User: The target is a UBC core domain-containing protein from Halobacteria.

Target sequence: MTLGRALGDVRQLESTLEEGFSGRLHYDFSDEREIRIDGFLFPQGWRNRSGGRHGTVLIEVTDDYPDHPPRVYIADDMRYRGSRPAEMAPGRIDSSAEWAAISLFPSPDEWDPTADSLITVFQRLREVLENPQQRNHANTDAGGSNHDQ

Starting binder: SNKKWVDREQVKAEAKKFANWSPEQKKELAKKNPTFFLAVAAELVKVSIIANPSEETKKKALKKLEKLFKENGVDPQSLEEIIALIEKEAAAAQ

A model of the two together, with the target as the first chain:
């Protein structure tokens, strides 16, 4: 990741959050390449352990960004209509939090290194969070639940 | 090894102090955290344009920033994008 790319992408993401979204953006590019959004208001249907809609988003920017998409995590206690949607996977644990990984780019073809950016990552995160897929259970609650949408 | 989290309020606070930094202080920050250093410089330029919104002031401030960014290895495309963002933000503050 080049210095100019990092600075430009972070500044544009800060502007995007201020224009239409909640959350406080933090970053550390001194030794690690991480971005944290605290207090992000998740779409309707999401709840944290306390019953609120706010949670934290963590973005790990890889050494070769934008050749590969960043890894994205949300606080592990987030649930969509009481469950973990298919896009949530086991993530990482650190001294501050337990994190669930969020699958935004399941196929390499969904990421374009020449056009995509941290803004694309944020936009894709919003899309996934607004319409998460239910886990695939045979003949079970996915089709019969009033929480499918 | 410990996180050195930076947010927009820290950038703004540091930009207010930037004019009083010694050359050694600027050099140290640029070495240890070049992204934060350049974010501070960009914020100072934005504030300067808002405070004195003449075309002469804007042109002069952006030229100094462009020189600083080029000296620190910022590519031309990223520089153009960042300058456009600063101008947009400064105009919105008017």
């Amino acid at each position: 990741m080049t210095l100019g790319r990092a600075l430009g992408d972070v500044r544009q993401l800060e502007s995007t959050l201020e224009e239409g979204f909640s959350g406080r953006l933090h970053y550390d590019f001194s030794d690690e390449r991480e971005i944290r959004i605290d207090g992000f208001l998740f779409p309707q249907g999401w709840r944290n352990r306390s019953g609120g809609r706010h949670g934290t988003v963590l973005i790990e920017v890889t050494d070769d960004y934008p050749d590969h998409p960043p890894r994205v995590y949300i606080a592990d206690d987030m649930r969509y209509r009481g469950s973990r949607p298919a896009e949530m996977a086991p993530g990482r644990i650190d001294s501050s939090a337990e994190w669930a990984a969020i699958s935004l780019f399941p196929s390499p073809d969904e990421w374009d290194p020449t056009a995509d950016s941290l803004i694309t990552v944020f936009q894709r995160l919003r899309e996934v969070l607004e319409n998460p897929q239910q886990r695939n259970h045979a003949n079970t609650d996915a089709g019969g639940s009033n929480h499918d949408q | 090894s410990n996180k050195k989290w930076v947010d927009r309020e820290q950038v703004k606070a540091e930009a207010k102090k930037f004019a009083n930094w010694s050359p050694e202080q600027k050099k140290e920050l640029a070495k240890k955290n070049p992204t934060f250093f350049l974010a501070v410089a960009a914020e100072l330029v934005k504030v300067s344009i808002i405070a004195n919104p003449s075309e002469e002031t804007k042109k002069k401030a952006l030229k100094k920033l462009e020189k600083l960014f080029k000296e620190n290895g910022v590519d031309p495309q990223s520089l153009e994008e960042i300058i456009a963002l600063i101008e947009k933000e400064a105009a919105a503050a008017q």

Advisor: Every structure and effect here comes from computed predictions rather than measurement.

User: With the starting binder as the reference, would you expect A39->K to destabilise the complex?

Advisor: Yes, it is likely to be greatly destabilised. In the binder's third helix, A39 only grazes target L7, R11 and Y27. With lysine, the binder docks differently, and K39 meets target I93, the backbone of S95 and A97, and the charge of E98. The original site probably lacks room for a long, positive side chain beside R11. The mutation is dropped.

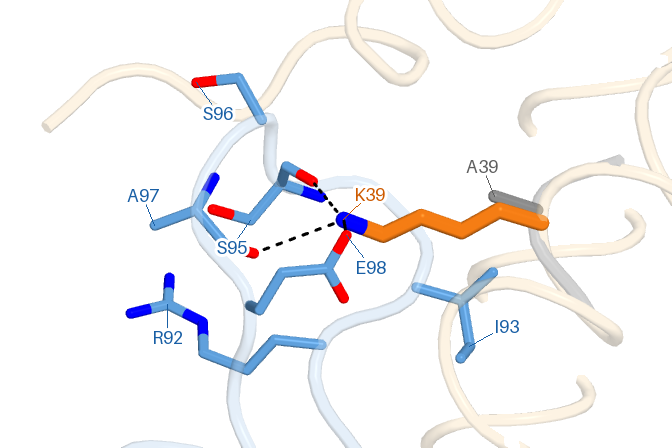
A39->K near target I93, S95, A97 and E98, with the old binder overlaid on the new pose, the old side chain gray, the new one orange and target residues blue. These views use one predicted model apiece and draw its polar contacts as dashes; some don't hold up in repeat predictions, and the text doesn't count them.

User: In what direction, if any, would E43->G move binding?

Advisor: Sharply downward, by prediction. Binder E43 forms a salt bridge with target R11, whereas the glycine variant cannot be placed reliably. Glycine removes the charge and may also loosen the helix. The reference keeps E43.

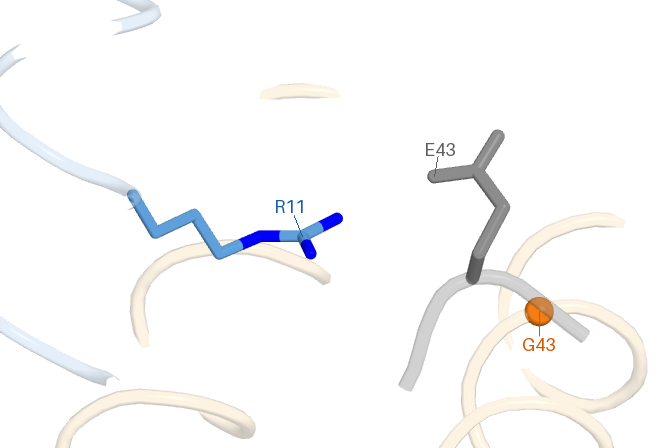
E43->G overlaid on the reference pose, beside target R11.

User: Does L38->A render the binder less effective?

Advisor: No, it is predicted to bind more effectively, and it becomes the reference. Binder L38 rests against target L3 and L7, while alanine keeps only L3. Its neighbour A39 now meets target L7 and makes a backbone hydrogen bond to R11, and binder Q77 reaches target T2, though some contacts with G4 and G8 go. The smaller side chain may let the helix settle closer.

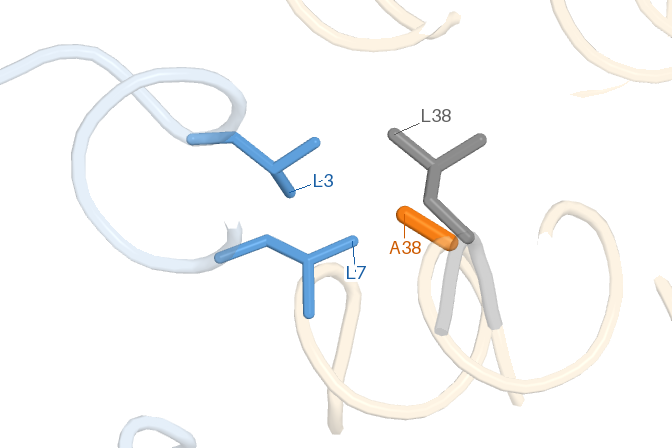
L38->A with target L3 and L7.

User: Weaker or stronger: the binder with A39->T?

Advisor: Much weaker in the prediction, so A39 stays. Threonine still touches target L7, but the backbone hydrogen bond to R11 disappears, as does the salt bridge from binder R8 to target E18. Together with the lysine result, this suggests that the position has little room beyond a methyl group.

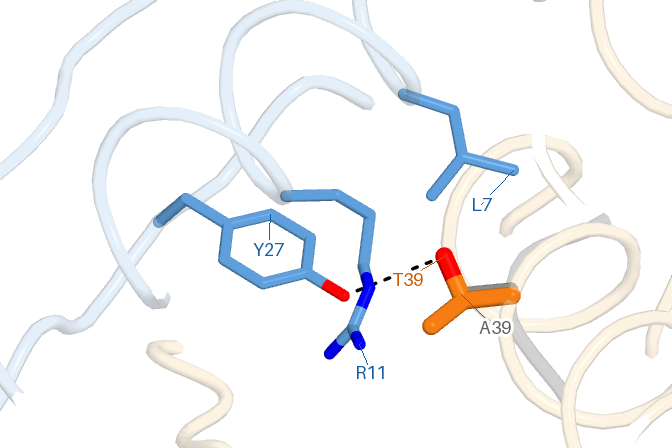
A39->T with target L7, R11 and Y27.

User: Would you expect V6->W to destabilise the complex?

Advisor: Yes, severe destabilisation is predicted. V6, in the binder's opening loop, lies against target strand residue Y27 and shares a backbone hydrogen bond with it. With tryptophan, no dependable binding arrangement emerges. Its large ring may keep the two backbones from pairing, and the reference retains valine.

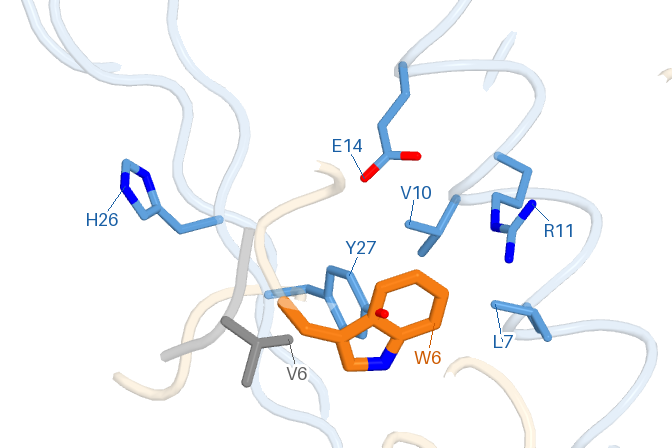
V6->W overlaid on the reference pose, near target L7, V10, R11, E14, H26 and Y27.

User: Which way, if any, would A38->I move binding?

Advisor: Predicted binding falls steeply, so alanine remains. Both residues touch target L3, but with isoleucine, binder P34 loses its contact with L3, S78 its hydrogen bond to that residue's backbone, and N33 its contact with target S30. Leucine and isoleucine both trail alanine, which suggests that bulk here disturbs the surrounding fit.

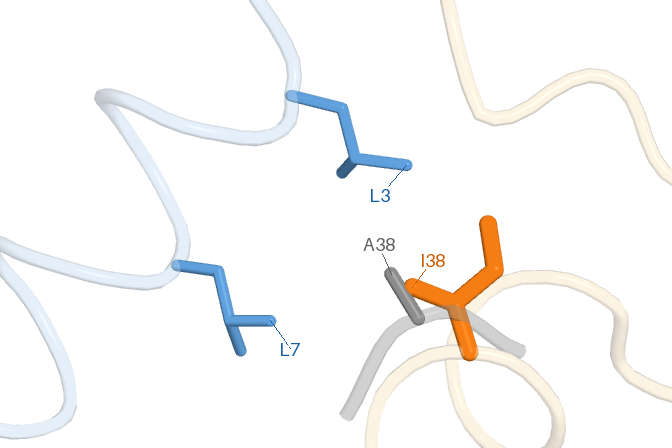
A38->I with target L3 and L7.

User: Does S78->E make the binder less effective?

Advisor: Yes, it is expected to bind less well and is not kept. In the binder's fifth helix, S78 hydrogen-bonds to the backbone of target L3 and G4, at the start of a target helix. Glutamate lies against T2 and L3 without making those bonds, which may explain the decline.

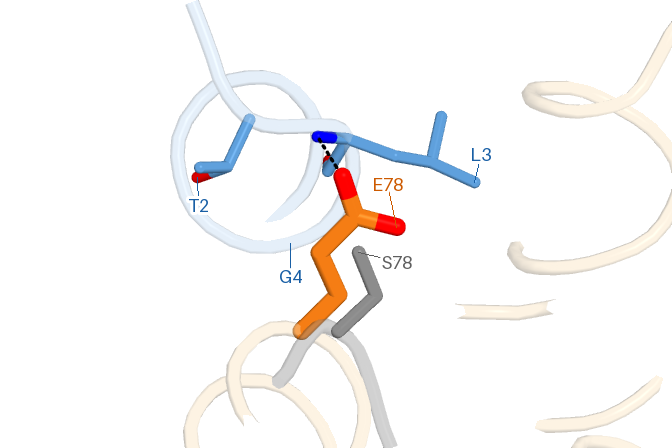
S78->E with target T2, L3 and G4.

User: Is the binder weaker or stronger with P34->E?

Advisor: Neither, as predicted binding is about the same. Both side chains touch target L3. Binder K3 and T35 gain contacts while N33 and A39 lose some, so the changes may cancel. The reference keeps proline.

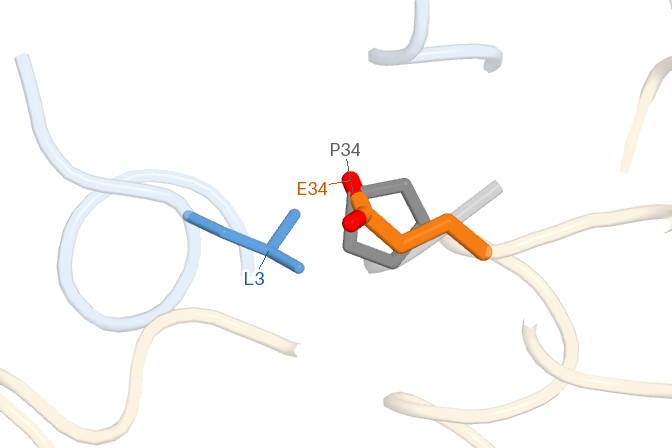
Binder P34->E with target L3.

User: Would you expect T35->I to destabilise the complex?

Advisor: No, the complex is likely stabilised, and this variant becomes the reference. In the binder's third helix, T35 contacts only target F29. Isoleucine reaches L3, A6, L7, Y27 and F29, a largely hydrophobic patch where the target's helix meets its strand. Trading a hydroxyl for a larger nonpolar group plausibly fills it better. Binder K3 also gains a salt bridge to target D28, although binder A39 loses its hydrogen bond to R11.

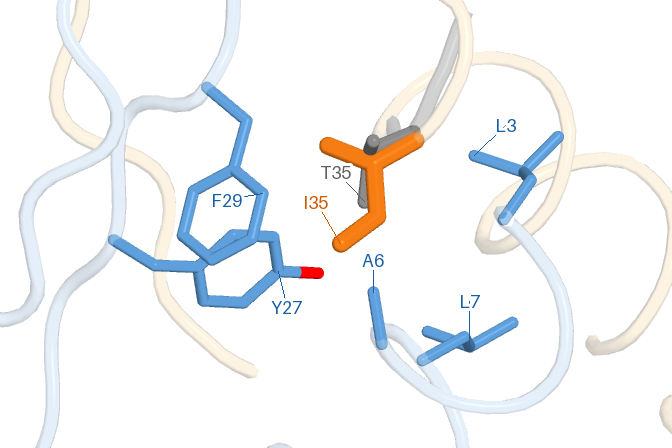
Binder T35->I with target L3, A6, L7, Y27 and F29.

User: On this reference, in what direction would S78->E move binding, if at all?

Advisor: Predicted binding stays roughly put, and serine is retained. This time glutamate preserves the hydrogen bonds to the backbone of target L3 and G4 while touching T2 and L3. The two rounds suggest that those bonds matter more than which side chain supplies them.

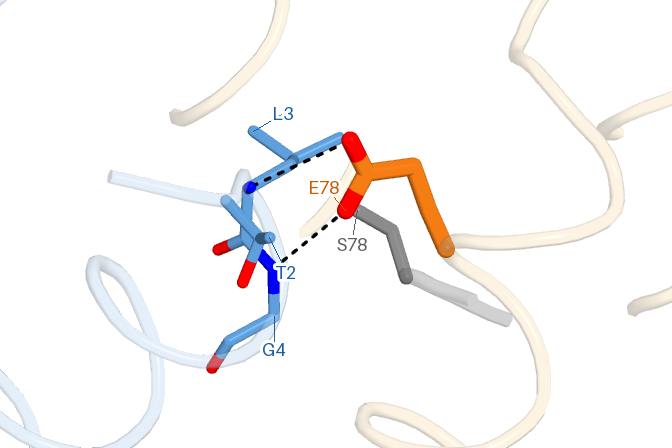
S78->E with target T2, L3 and G4.

User: Does L85->H render the binder less effective?

Advisor: Yes, modelled binding is weaker, so leucine stays. From the binder's fifth helix, L85 covers target L7, G8 and R11, whereas histidine touches only G8. A flat, polar ring probably fits less well against L7 and the hydrocarbon stem of R11.

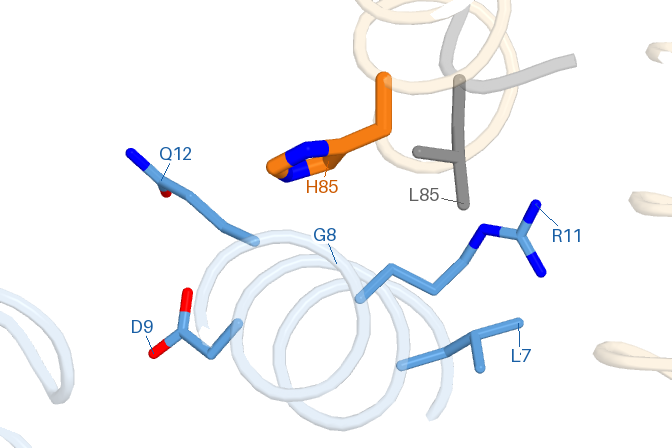
L85->H with target L7, G8, D9, R11 and Q12.

User: Weaker or stronger with W5->Y?

Advisor: Weaker, by prediction. Binder W5 lies across target strand residues H26, Y27, D28, E34, I35 and R36. Tyrosine hydrogen-bonds to target E34 but gives up packing against it and target I35. The new bond apparently does not repay the loss of tryptophan's broader surface, and W5 is kept.

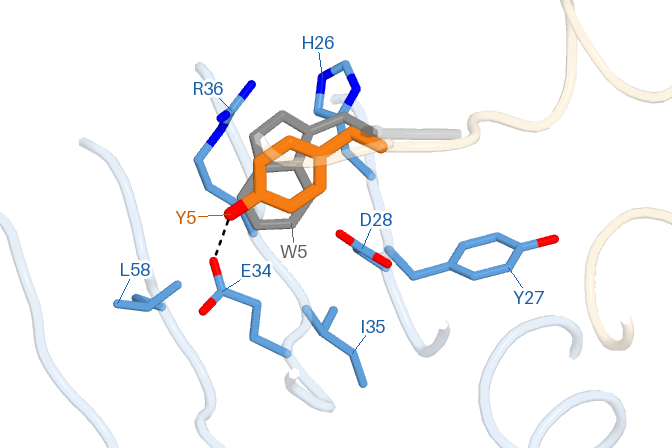
W5->Y with target H26, Y27, D28, E34, I35 and R36.

User: Would you expect I82->N to destabilise the complex?

Advisor: Yes, a large loss of stability is predicted. Binder I82 sits against target G4 and L7, and the asparagine variant has no reliable docked position. A polar amide probably suits this nonpolar stretch of helix poorly. The reference is unchanged.

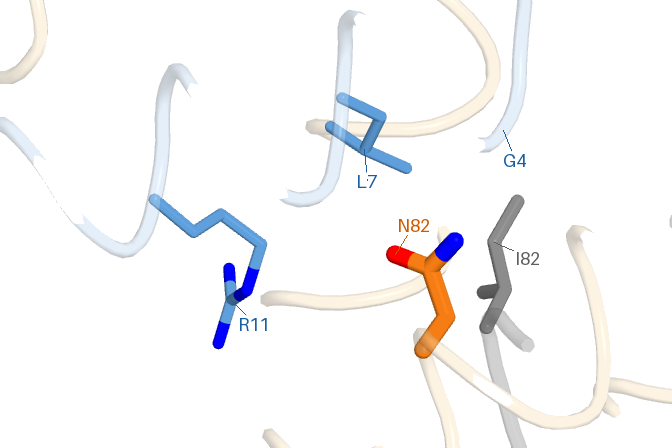
I82->N overlaid on the reference pose, near target G4, L7 and R11.

User: Which way, if any, would R8->F move binding?

Advisor: Far downward in the prediction, so arginine stays. In the binder's first helix, R8 forms salt bridges with target E14 and E18, despite lying near the positive R11. Phenylalanine nestles against target V10, R11, E14 and Y27, but that packing seems a poor substitute for the paired charges.

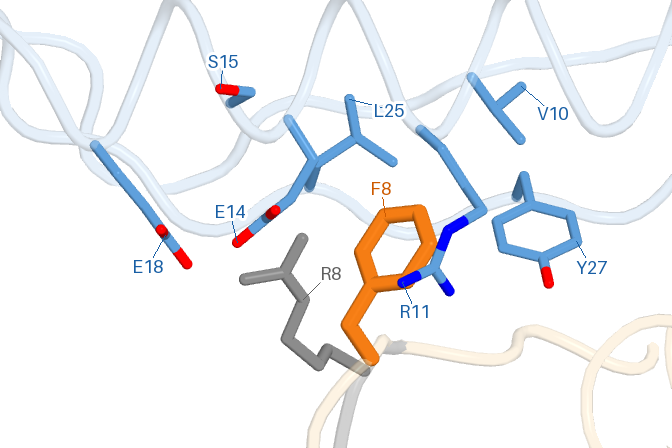
R8->F with target V10, R11, E14, E18 and Y27.

User: Does E81->T make the binder less effective?

Advisor: No, it is predicted to be about equally effective, and the reference keeps E81. Threonine still touches target G4 but loses glutamate's hydrogen bonds to T2 and the backbone of R5. Those bonds may add little, perhaps because water can replace them.

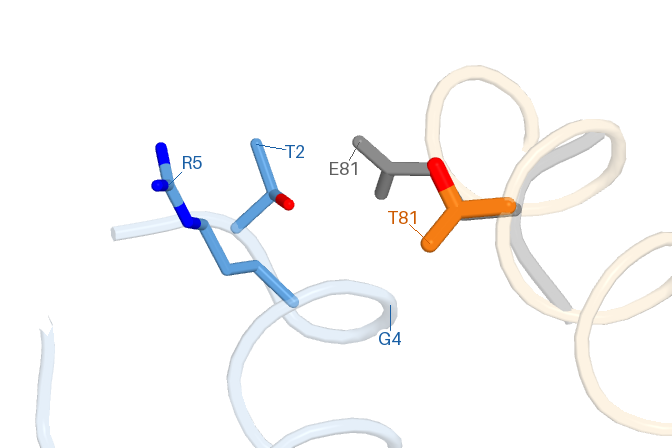
E81->T with target T2, G4 and R5.

User: Weaker or stronger: the binder with R8->L?

Advisor: Much weaker, as computed, and the mutation is dropped. Leucine touches target E14 but cannot form arginine's salt bridges to E14 and E18. An aromatic and an aliphatic replacement both fare badly, which points to charge as the need here.

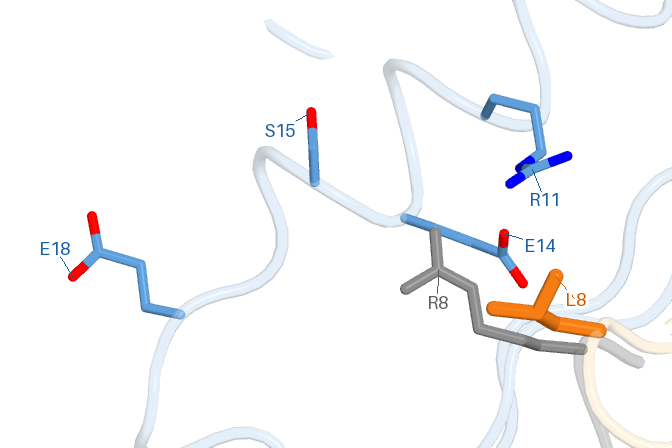
R8->L with target R11, E14, S15 and E18.

User: Which design is best overall?

Advisor: The binder carrying L38->A and T35->I. It is predicted to bind far better than the starting design, and its interface is modelled with confidence.

Final binder: SNKKWVDREQVKAEAKKFANWSPEQKKELAKKNPIFFAAVAAELVKVSIIANPSEETKKKALKKLEKLFKENGVDPQSLEEIIALIEKEAAAAQ

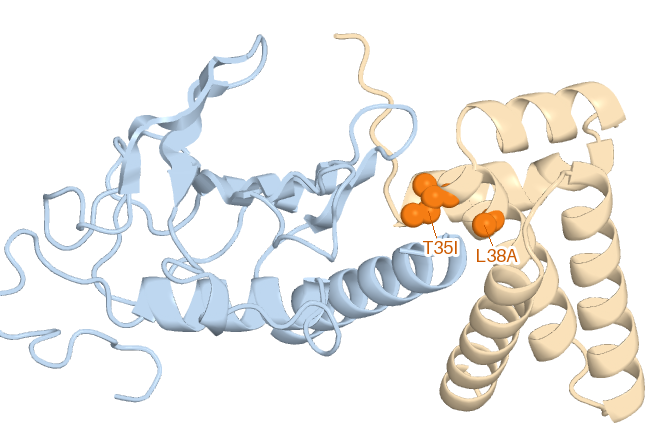
The whole final complex, with the target pale blue, the binder pale orange and the side chains from L38->A and T35->I as orange spheres.

User: What does this target want from a binder?

Advisor: The predictions favor nonpolar cover for the target helix around L3 and L7, supplied by binder I35, I82 and L85, with small alanines at 38 and 39. Along the target's strands, they favor a broad aromatic ring at binder position 5 and a compact valine at 6, whose backbone pairs with target Y27.

They also favor a positive residue at binder position 8 facing target E14 and E18, and a side chain at 78 that hydrogen-bonds to the backbone of target L3 and G4. Glutamate is preferred to glycine at 43, although its initial salt bridge is absent from the final model. Positions 34 and 81 each tolerate the one replacement tried.

The predictions argue against added bulk at binder positions 6, 38 and 39, a smaller ring at 5, polar side chains at 35, 82 and 85, and loss of the charge at 8.